A binder for this site on a bacterial peptidase C39 domain-containing protein faced two chemical demands. It had to cover aromatic side chains presented on strands, and it had to accommodate a rim where acidic and basic residues lay side by side, so that a charge attracted by one could be repelled by its neighbour.

Target sequence: MNVTYIHEPTDLQCGQAVLAMVLGLPVAQVAEDLQNDRETDLKEMKSYLRAHGAWVSDVRVQVTEKSSLPPVCMLSLETPRCWHWSLYCDGTFYDPEHGVLDDFPDSARRYYWEIRL

Starting antibody Fv: VH: QVQLQQSGPRLVRPSQTLSLTCAISGDLEDEDFGLFSWIRQSPSRGLEWLGRTELNDPWLNDYAVSVKSRITVNPDTSRNQFTLQLNSVTPEDTALYYCARTRIFFGRVPHFLFDYWGQGTLVTVSS VL: QSALTQPASVSGSPGQSITISCTGTSSDVGDYEYVNWYQQHPDKAPKVLLYETNKRASGVSSRFSGSKSGNTASLTISGLQAEDQADYHCSSYTGDELAVFGGGTKLTVL

Predicted complex (target, then binder):
Amino acid sequence: MNVTYIHEPTDLQCGQAVLAMVLGLPVAQVAEDLQNDRETDLKEMKSYLRAHGAWVSDVRVQVTEKSSLPPVCMLSLETPRCWHWSLYCDGTFYDPEHGVLDDFPDSARRYYWEIRL
Amino acid sequence: QVQLQQSGPRLVRPSQTLSLTCAISGDLEDEDFGLFSWIRQSPSRGLEWLGRTELNDPWLNDYAVSVKSRITVNPDTSRNQFTLQLNSVTPEDTALYYCARTRIFFGRVPHFLFDYWGQGTLVTVSS
Amino acid sequence: QSALTQPASVSGSPGQSITISCTGTSSDVGDYEYVNWYQQHPDKAPKVLLYETNKRASGVSSRFSGSKSGNTASLTISGLQAEDQADYHCSSYTGDELAVFGGGTKLTVL
């Protein structure tokens, strides 16, 4: 899977940016389809992926080490000031706020849901 | 749909511990991510959020500053329940107590919505 | 700790529009903070009416709308009906507290 990096258009749209990167869609289309141009919840994330033919795992998994990540997953990265959606694909983190990274963005708690296209 | 059913005693004496239980049933949408809160209501203070827990570890509990020294909220995942314990109660703790499910919206600053509420339990603190 | 200020009561006649205010500080209601609104009928638990200041919960009539200006959020009910007679509560996230609630507003439909 080749990911074209998408920076979140606003501070509110990390969820839409992750969905756009996974599905190869414009962020504006994702926001219009969700009828939501603001923060997203888990139900919106999973439902949108599944409606576009992706398999998404049911139960979150807490993770501390990159080596434990499945090949493709969406991430919940939590700091005292921010709870944030991000994307991992084949060794690379595509973070809507912080860019393309080799390791987890700064976070205190980390969870993932596996995605299979 | 989620359903919250409350139980517990309705009369508690001053200096004792108030203890309430909230049982969760129905279809927890996606089942894996939900916060649960206790909220109380009194004529003098209106609605007050007291604390939260996550049913599926390992979230740290969080409590309102006004009760932080006296409160514990505990999940019981084996029974799909969570509890409130409020120590050293006074008549000012007399209130209608609710449990509620809390939705989380992820972004720059997270925000929360209480989308399902229990039926309420009126607890009177008096001698 | 910071209380949101609501009027204690408002009243209106069927068919009219009314507005309920919710005023806080910049950390409660300011530019980046959302306000939620809950409706509570007598002897019932609150139920969500609006969230994120102006989004309606599922099944909520388009007669209910929300807005915010400065440190004041507003709930507007158009085409007032007898069933709208209830208490209305606003809430906001403060960073230190998962929610702070206003004192509530009793709406009477005359």

All structures and effects on binding described here were predicted by computation, and none was measured in a laboratory. Numbering runs sequentially along each chain. Antibody residues carry the label VH or VL, and unlabelled residues belong to the target.

## Candidate 1

VH Phe106Ser and VH Pro110Leu in CDR-H3 were combined with VL Asn54Ser in CDR-L2. The phenylalanine had rested against Ser76, Trp83, His84 and Trp85, with a backbone hydrogen bond to Thr40. The proline had touched Trp83, and the asparagine had hydrogen-bonded to Arg38.

The set was expected to hurt binding greatly relative to the starting design, which was retained. No reliable binding mode emerged. Removing a well-enclosed ring was a plausible cause, although the substitutions were not separated.

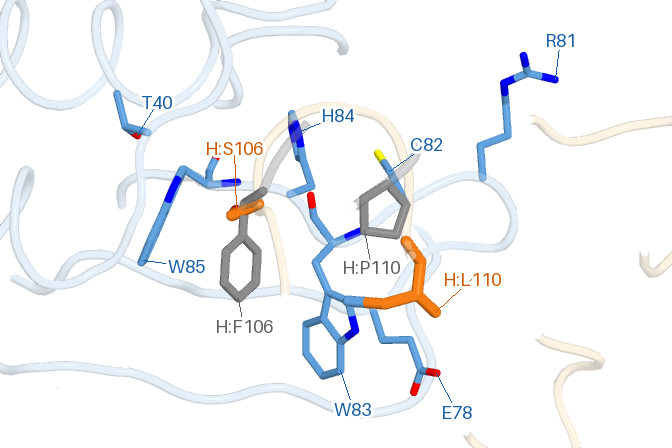
VH Phe106Ser and VH Pro110Leu near Thr40, Trp83, His84 and Trp85, with old side chains gray, new ones orange and target residues blue. These views use one predicted model apiece and draw its polar contacts as dashes; some don't hold up in repeat predictions, and the text doesn't count them.

## Candidate 2

VH Phe106His alone changed the ring lying among Ser76, Trp83, His84 and Trp85.

This substitution was expected to help and was carried forward. Histidine preserved the packing and the Thr40 backbone bond while adding a hydrogen bond to Ser76. A polar ring probably suited an aromatic pocket containing a hydroxyl group, even though some contacts elsewhere were lost, including the salt bridge from VH Glu29 to Lys43.

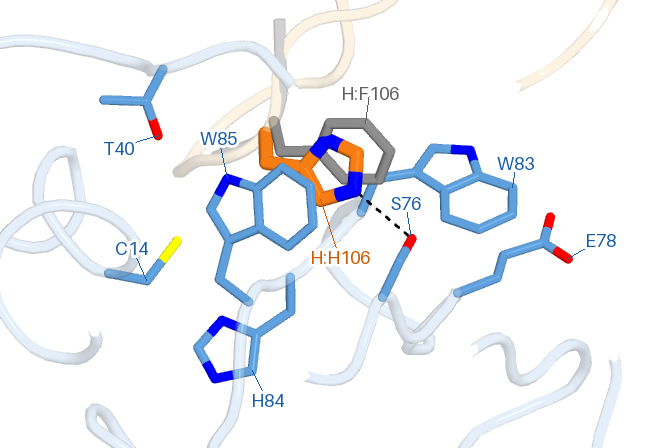
VH Phe106His among Thr40, Ser76, Trp83, His84 and Trp85.

## Candidate 3

The substitutions were VH Asp32Pro (CDR-H1), VH Arg108Ser (CDR-H3) and VL Lys55Arg (CDR-L2). The aspartate had hydrogen-bonded to Trp113 and the Arg60 backbone. VH Arg108 had formed a salt bridge with Asp11 but lay near the positive Arg81, while the lysine had bonded to Asn36 and leaned on Arg38.

Together they were expected to help, and all three were kept. VH Pro32 retained contact with Trp113 and Arg60, VH Ser108 hydrogen-bonded to Glu39, and VL Arg55 engaged both the charge and the backbone of Glu39. Better pairing of Glu39 and less repulsion from Arg81 may have outweighed the lost salt bridge.

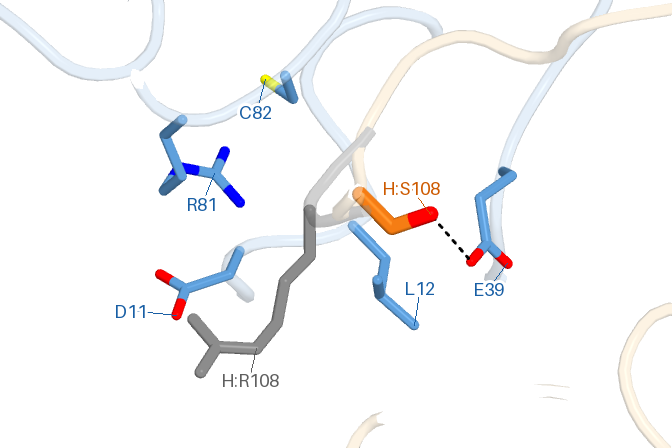
VH Arg108Ser with Asp11, Leu12, Glu39 and Arg81.

## Candidate 4

VH Asp30Gln and VH Ile104Val altered residues touching Lys43 and Trp83, respectively. They came with VL Tyr34Gly, at a CDR-L1 residue hydrogen-bonded to Glu39, and VL Glu52Asp, at a CDR-L2 residue contacting Arg38 and Glu39.

Expected to hurt severely, the candidate was discarded. Its placement on the target was uncertain. Smaller side chains beside Trp83 and Glu39 may have weakened two parts of the interface at once.

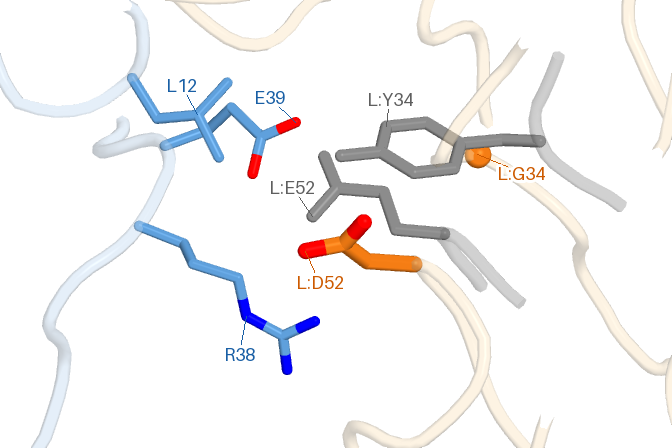
VL Glu52Asp and VL Tyr34Gly beside Leu12, Arg38 and Glu39.

## Candidate 5

VH Ser108Thr added a methyl group to the CDR-H3 residue that hydrogen-bonded to Glu39.

The change was expected to hurt, so serine stayed. Threonine left Glu39 and instead lay against Asp11, bonding to its backbone. The branched side chain may have fitted poorly in the orientation that reached Glu39.

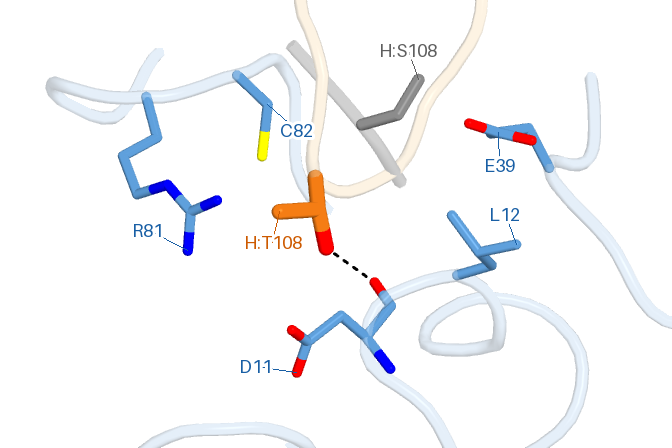
VH Ser108Thr with Asp11, Leu12 and Glu39.

## Candidate 6

VH Pro32Asp accompanied three CDR-H3 substitutions: VH Arg103Tyr, VH Ile104Pro and VH His106Met. The original proline had contacted Arg60 and Trp113, the arginine had paired with Asp41, the isoleucine had touched Trp83, and the histidine had occupied the Ser76 pocket.

This combination was expected to hurt greatly and was dropped. Without a dependable model of the complex, the cause remained open, but losing a salt bridge and the pocket ring while constraining CDR-H3 could all have contributed.

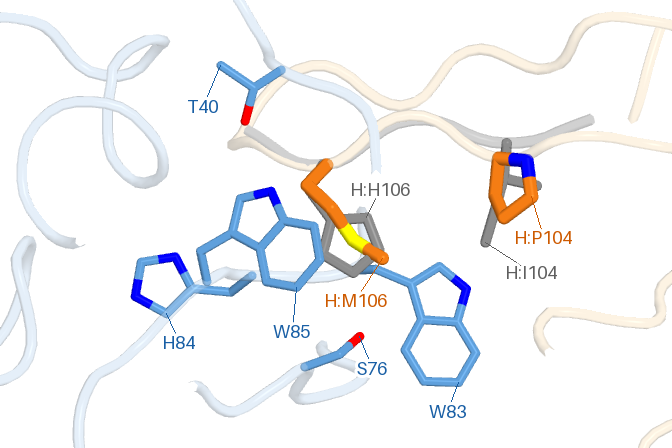
VH His106Met and VH Ile104Pro near Ser76, Trp83, His84 and Trp85.

## Candidate 7

Each VH loop received a substitution: VH Phe33Pro, VH Leu60Arg and VH Ile104Asn. The phenylalanine had lain against Arg60, Trp83 and Tyr111, the leucine had grazed Arg109, and the isoleucine had rested on Trp83.

The three were expected to hurt badly, leaving the best design so far unchanged. The antibody could not be placed with confidence. Polar asparagine was perhaps a poor partner for the Trp83 ring, though its effect was not isolated.

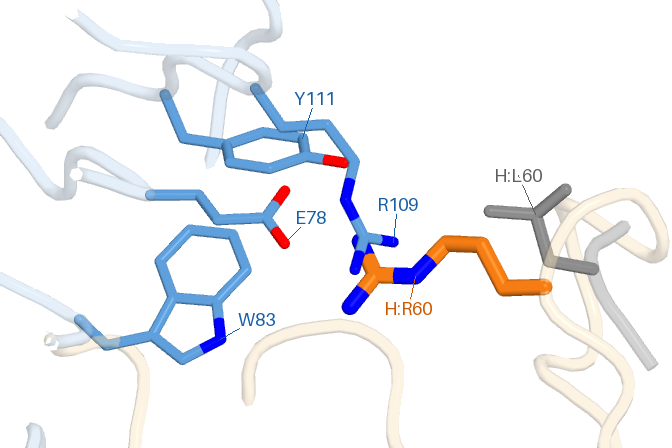
VH Leu60Arg in an overlay of the two designs, with Glu78, Trp83, Arg109 and Tyr111.

## Candidate 8

VH Phe33Pro was paired with VH Glu54Asp and VH Asn56Glu in CDR-H2. The phenylalanine had contacted Arg60, Trp83 and Tyr111, VH Glu54 had formed a salt bridge with Arg109, and the asparagine had lacked a consistent partner.

The net effect was expected to hurt, and none was adopted. VH Asp54 kept the Arg109 bridge and VH Glu56 gained one with Arg60, but VH Pro33 touched only Trp83. In this setting, the reduced packing may have cost more than the new charge pair supplied.

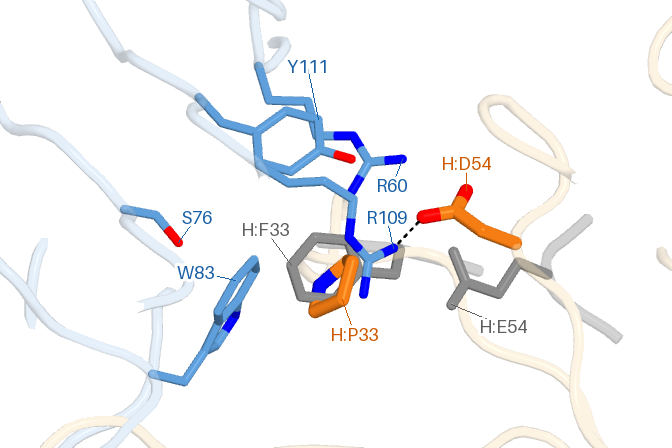
VH Phe33Pro and VH Glu54Asp with Arg60, Trp83, Arg109 and Tyr111.

## Candidate 9

This candidate carried VH Asp30Gln, VH Leu60Trp, VH Gly107Val and VL Arg55Trp. The aspartate had touched Lys43 and the leucine had brushed Arg109. The CDR-H3 glycine had bonded backbone to backbone with Trp83, and the arginine had paired with Glu39.

These changes were expected to hurt severely and were set aside. No trustworthy complex was obtained. Valine might have crowded the close backbone pairing, and tryptophan could not replace the charge facing Glu39.

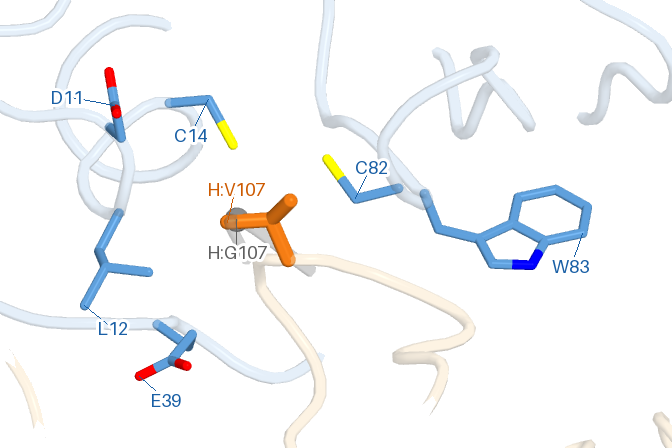
VH Gly107Val near Asp11, Cys14, Glu39, Cys82 and Trp83.

## Candidate 10

VH Glu54Asp and VH Arg103Tyr changed the salt-bridge partners of Arg109 and Asp41, while VH His106Phe returned the residue bonded to Ser76 to its starting identity.

The candidate was expected to hurt binding greatly and went no further. Its contacts could not be assigned reliably. Because VH Asp54 and VH Phe106 had each appeared in well-defined complexes, suspicion fell on the loss of the Asp41 salt bridge, although a combined effect was also possible.

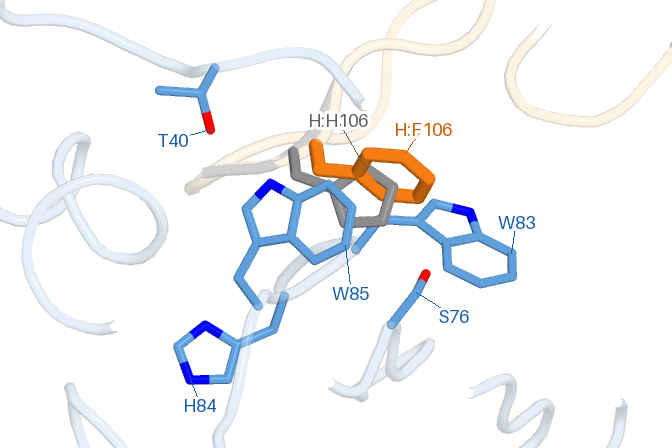
VH His106Phe among Thr40, Ser76, Trp83, His84 and Trp85.

## Candidate 11

VH Phe33Ala, VH Phe105Tyr and VL Glu52Lys were introduced together. The first ring had contacted Arg60, Trp83 and Tyr111, the second had lain against Asp41, and the glutamate had sat beside Arg38 and Glu39.

The best design so far was retained, as this set was expected to hurt greatly. No convincing arrangement was predicted. Lost aromatic packing and a new positive charge near Arg38 were both possible reasons.

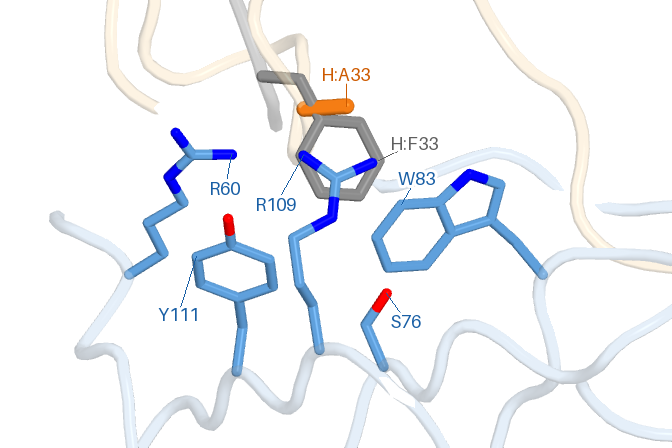
VH Phe33Ala with Arg60, Trp83 and Tyr111.

## Candidate 12

VH Glu54Asp, VH Asn56Glu and VH Trp59Arg all lay in CDR-H2. Of the original residues, only the glutamate had a steady partner, Arg109.

The trio was expected to help and entered the best design so far. VH Asp54 now paired with Arg60, VH Glu56 lightly touched Arg60 and Gln62, and VH Arg59 lay against Arg109, hydrogen-bonding to it through its own backbone. Both acidic substitutions had appeared in candidate 8, so the difference presumably came from adding VH Arg59, keeping VH Phe33, or both.

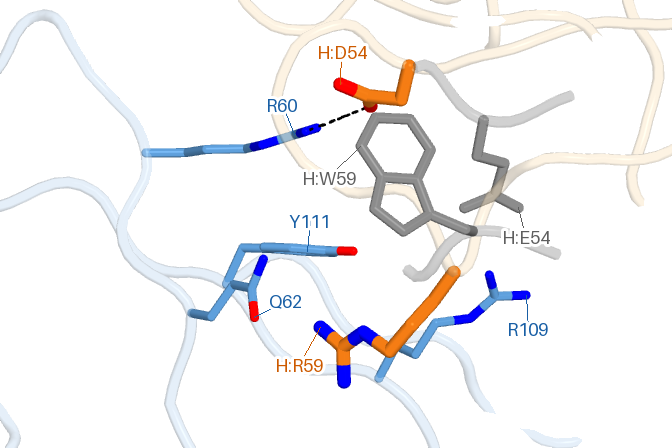
VH Trp59Arg and VH Glu54Asp near Arg60, Gln62, Arg109 and Tyr111.

## Candidate 13

VH Phe33Pro and VH Leu60Arg were joined by VL Thr53Val. At this stage the phenylalanine had touched Arg60 and Tyr111, the leucine had touched Trp83 and Arg109, and the CDR-L2 threonine had made no lasting contact.

Expected to help, all three were carried forward. VH Pro33 fitted against Arg60, Trp83 and Tyr111, and VH Arg60 formed a salt bridge with Glu78 despite the nearby Arg109. VH Asp54 switched to Arg109, VH Glu56 paired with Arg60, and VL Val53 stayed unengaged. This charge network may have explained the gain. The contrast with candidate 7 cast further doubt on VH Ile104Asn, although CDR-H2 had also changed in between.

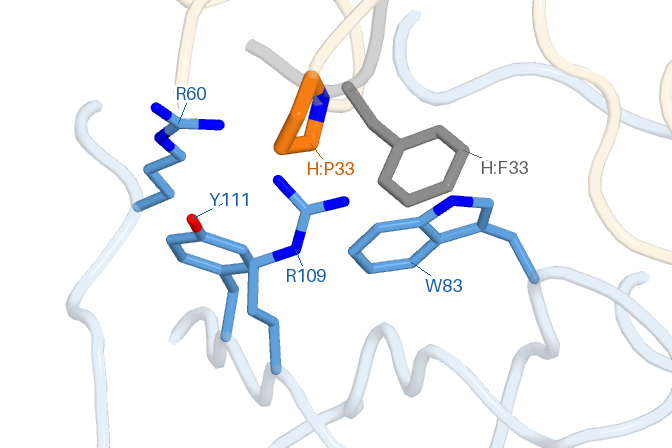
VH Phe33Pro in an overlay of the two designs, with Arg60, Trp83, Arg109 and Tyr111.

## Candidate 14

VL Glu97Asp shortened a CDR-L3 side chain that had no regular contact with the target.

It was expected neither to help nor to hurt appreciably, and glutamate was retained. Aspartate also found no partner, consistent with little effect from a change that conserved charge outside the interface.

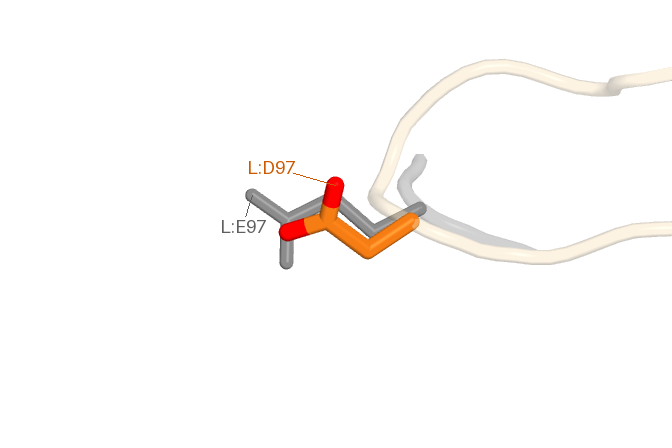
VL Glu97Asp, with no target residue near enough to be drawn.

## Candidate 15

VH Glu29Asp and VH Gly34Leu in CDR-H1 were combined with VL Asp31Gly in CDR-L1 and VL Tyr93Leu in CDR-L3. The glutamate had just reached Val59, and the others had made no steady contact.

The four were expected to help and were kept. VH Asp29 only grazed Leu42, VH Leu34 brushed Arg60, and neither VL residue engaged the target, so their own contacts explained little. Nearby, however, VH Asp30 gained a salt bridge with Arg60 and a hydrogen bond to its backbone, suggesting that CDR-H1 had shifted favorably.

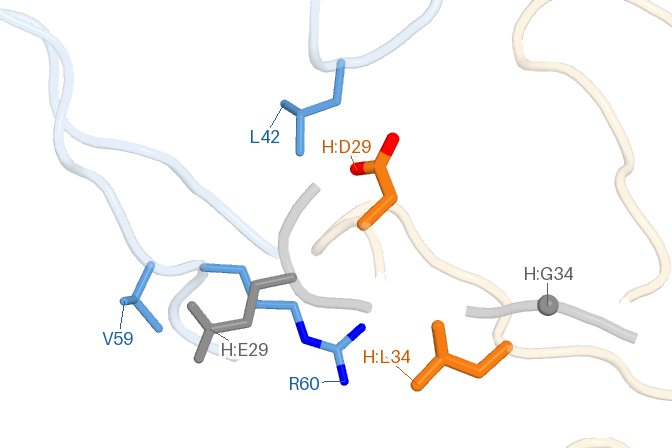
VH Glu29Asp and VH Gly34Leu beside Leu42, Val59 and Arg60.

## Candidate 16

VH Ser108Thr, VL Tyr34Phe and VL Arg55Ser all affected neighbours of Glu39. The serine had hydrogen-bonded to it, the tyrosine had touched it lightly, and the arginine had formed a salt bridge with it while also bonding to Asn36.

This group was expected to hurt and was not adopted. VH Thr108 touched Glu39 without a hydrogen bond, VL Phe34 lost contact, and VL Ser55 bonded to Arg38 instead. VH His111 also lost its hydrogen bond to Glu39. Depriving that carboxylate of polar partners was the likely cost.

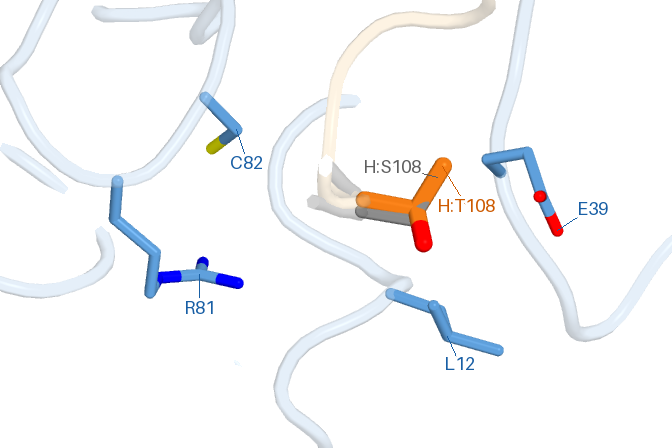
VH Ser108Thr with Leu12, Glu39, Arg81 and Cys82.

## What the predictions favored

Candidate 15 was the best design overall. Its accumulated substitutions were expected to help greatly relative to the start, and its interface was predicted with confidence.

Final sequence: VH: QVQLQQSGPRLVRPSQTLSLTCAISGDLDDEPPLLFSWIRQSPSRGLEWLGRTDLEDPRRNDYAVSVKSRITVNPDTSRNQFTLQLNSVTPEDTALYYCARTRIFHGSVPHFLFDYWGQGTLVTVSS VL: QSALTQPASVSGSPGQSITISCTGTSSDVGGYEYVNWYQQHPDKAPKVLLYEVNRRASGVSSRFSGSKSGNTASLTISGLQAEDQADYHCSSLTGDELAVFGGGTKLTVL

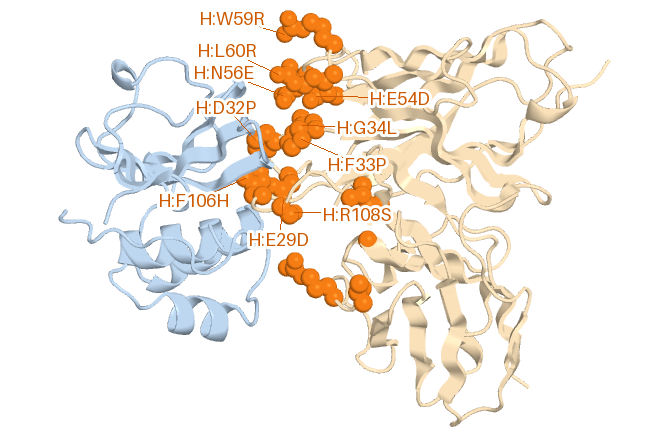
The whole final complex, with the target pale blue, the binder pale orange and side chains differing from the start shown as orange spheres.

At the aromatic centre, the predictions favored a polar ring, VH His106, that packed against Trp83, His84 and Trp85 while hydrogen-bonding to Ser76. This was the only gain traced to a single substitution. Nonpolar VH Pro32, VH Pro33 and VH Ile104 covered Trp83, and VH Gly107 paired with its backbone.

Around the rim, they favored complementary charges: acidic VH Asp30 and VH Glu56 for Arg60, VH Asp54 for Arg109 and VL Glu52 for Arg38, with basic VH Arg60 for Glu78 and VH Arg103 for Asp41. Glu39 was best served by the charge of VL Arg55 together with hydrogen bonds from VH Ser108 and VH His111.

The predictions disfavored branched threonine at VH position 108 and the loss of polar partners for Glu39. Every candidate that replaced VH Arg103, VH Ile104, VH Gly107 or VL Glu52, or removed the ring at VH position 106, was expected to hurt greatly. Those changes always came with others, so their individual costs remained uncertain, but the predictions favored avoiding them.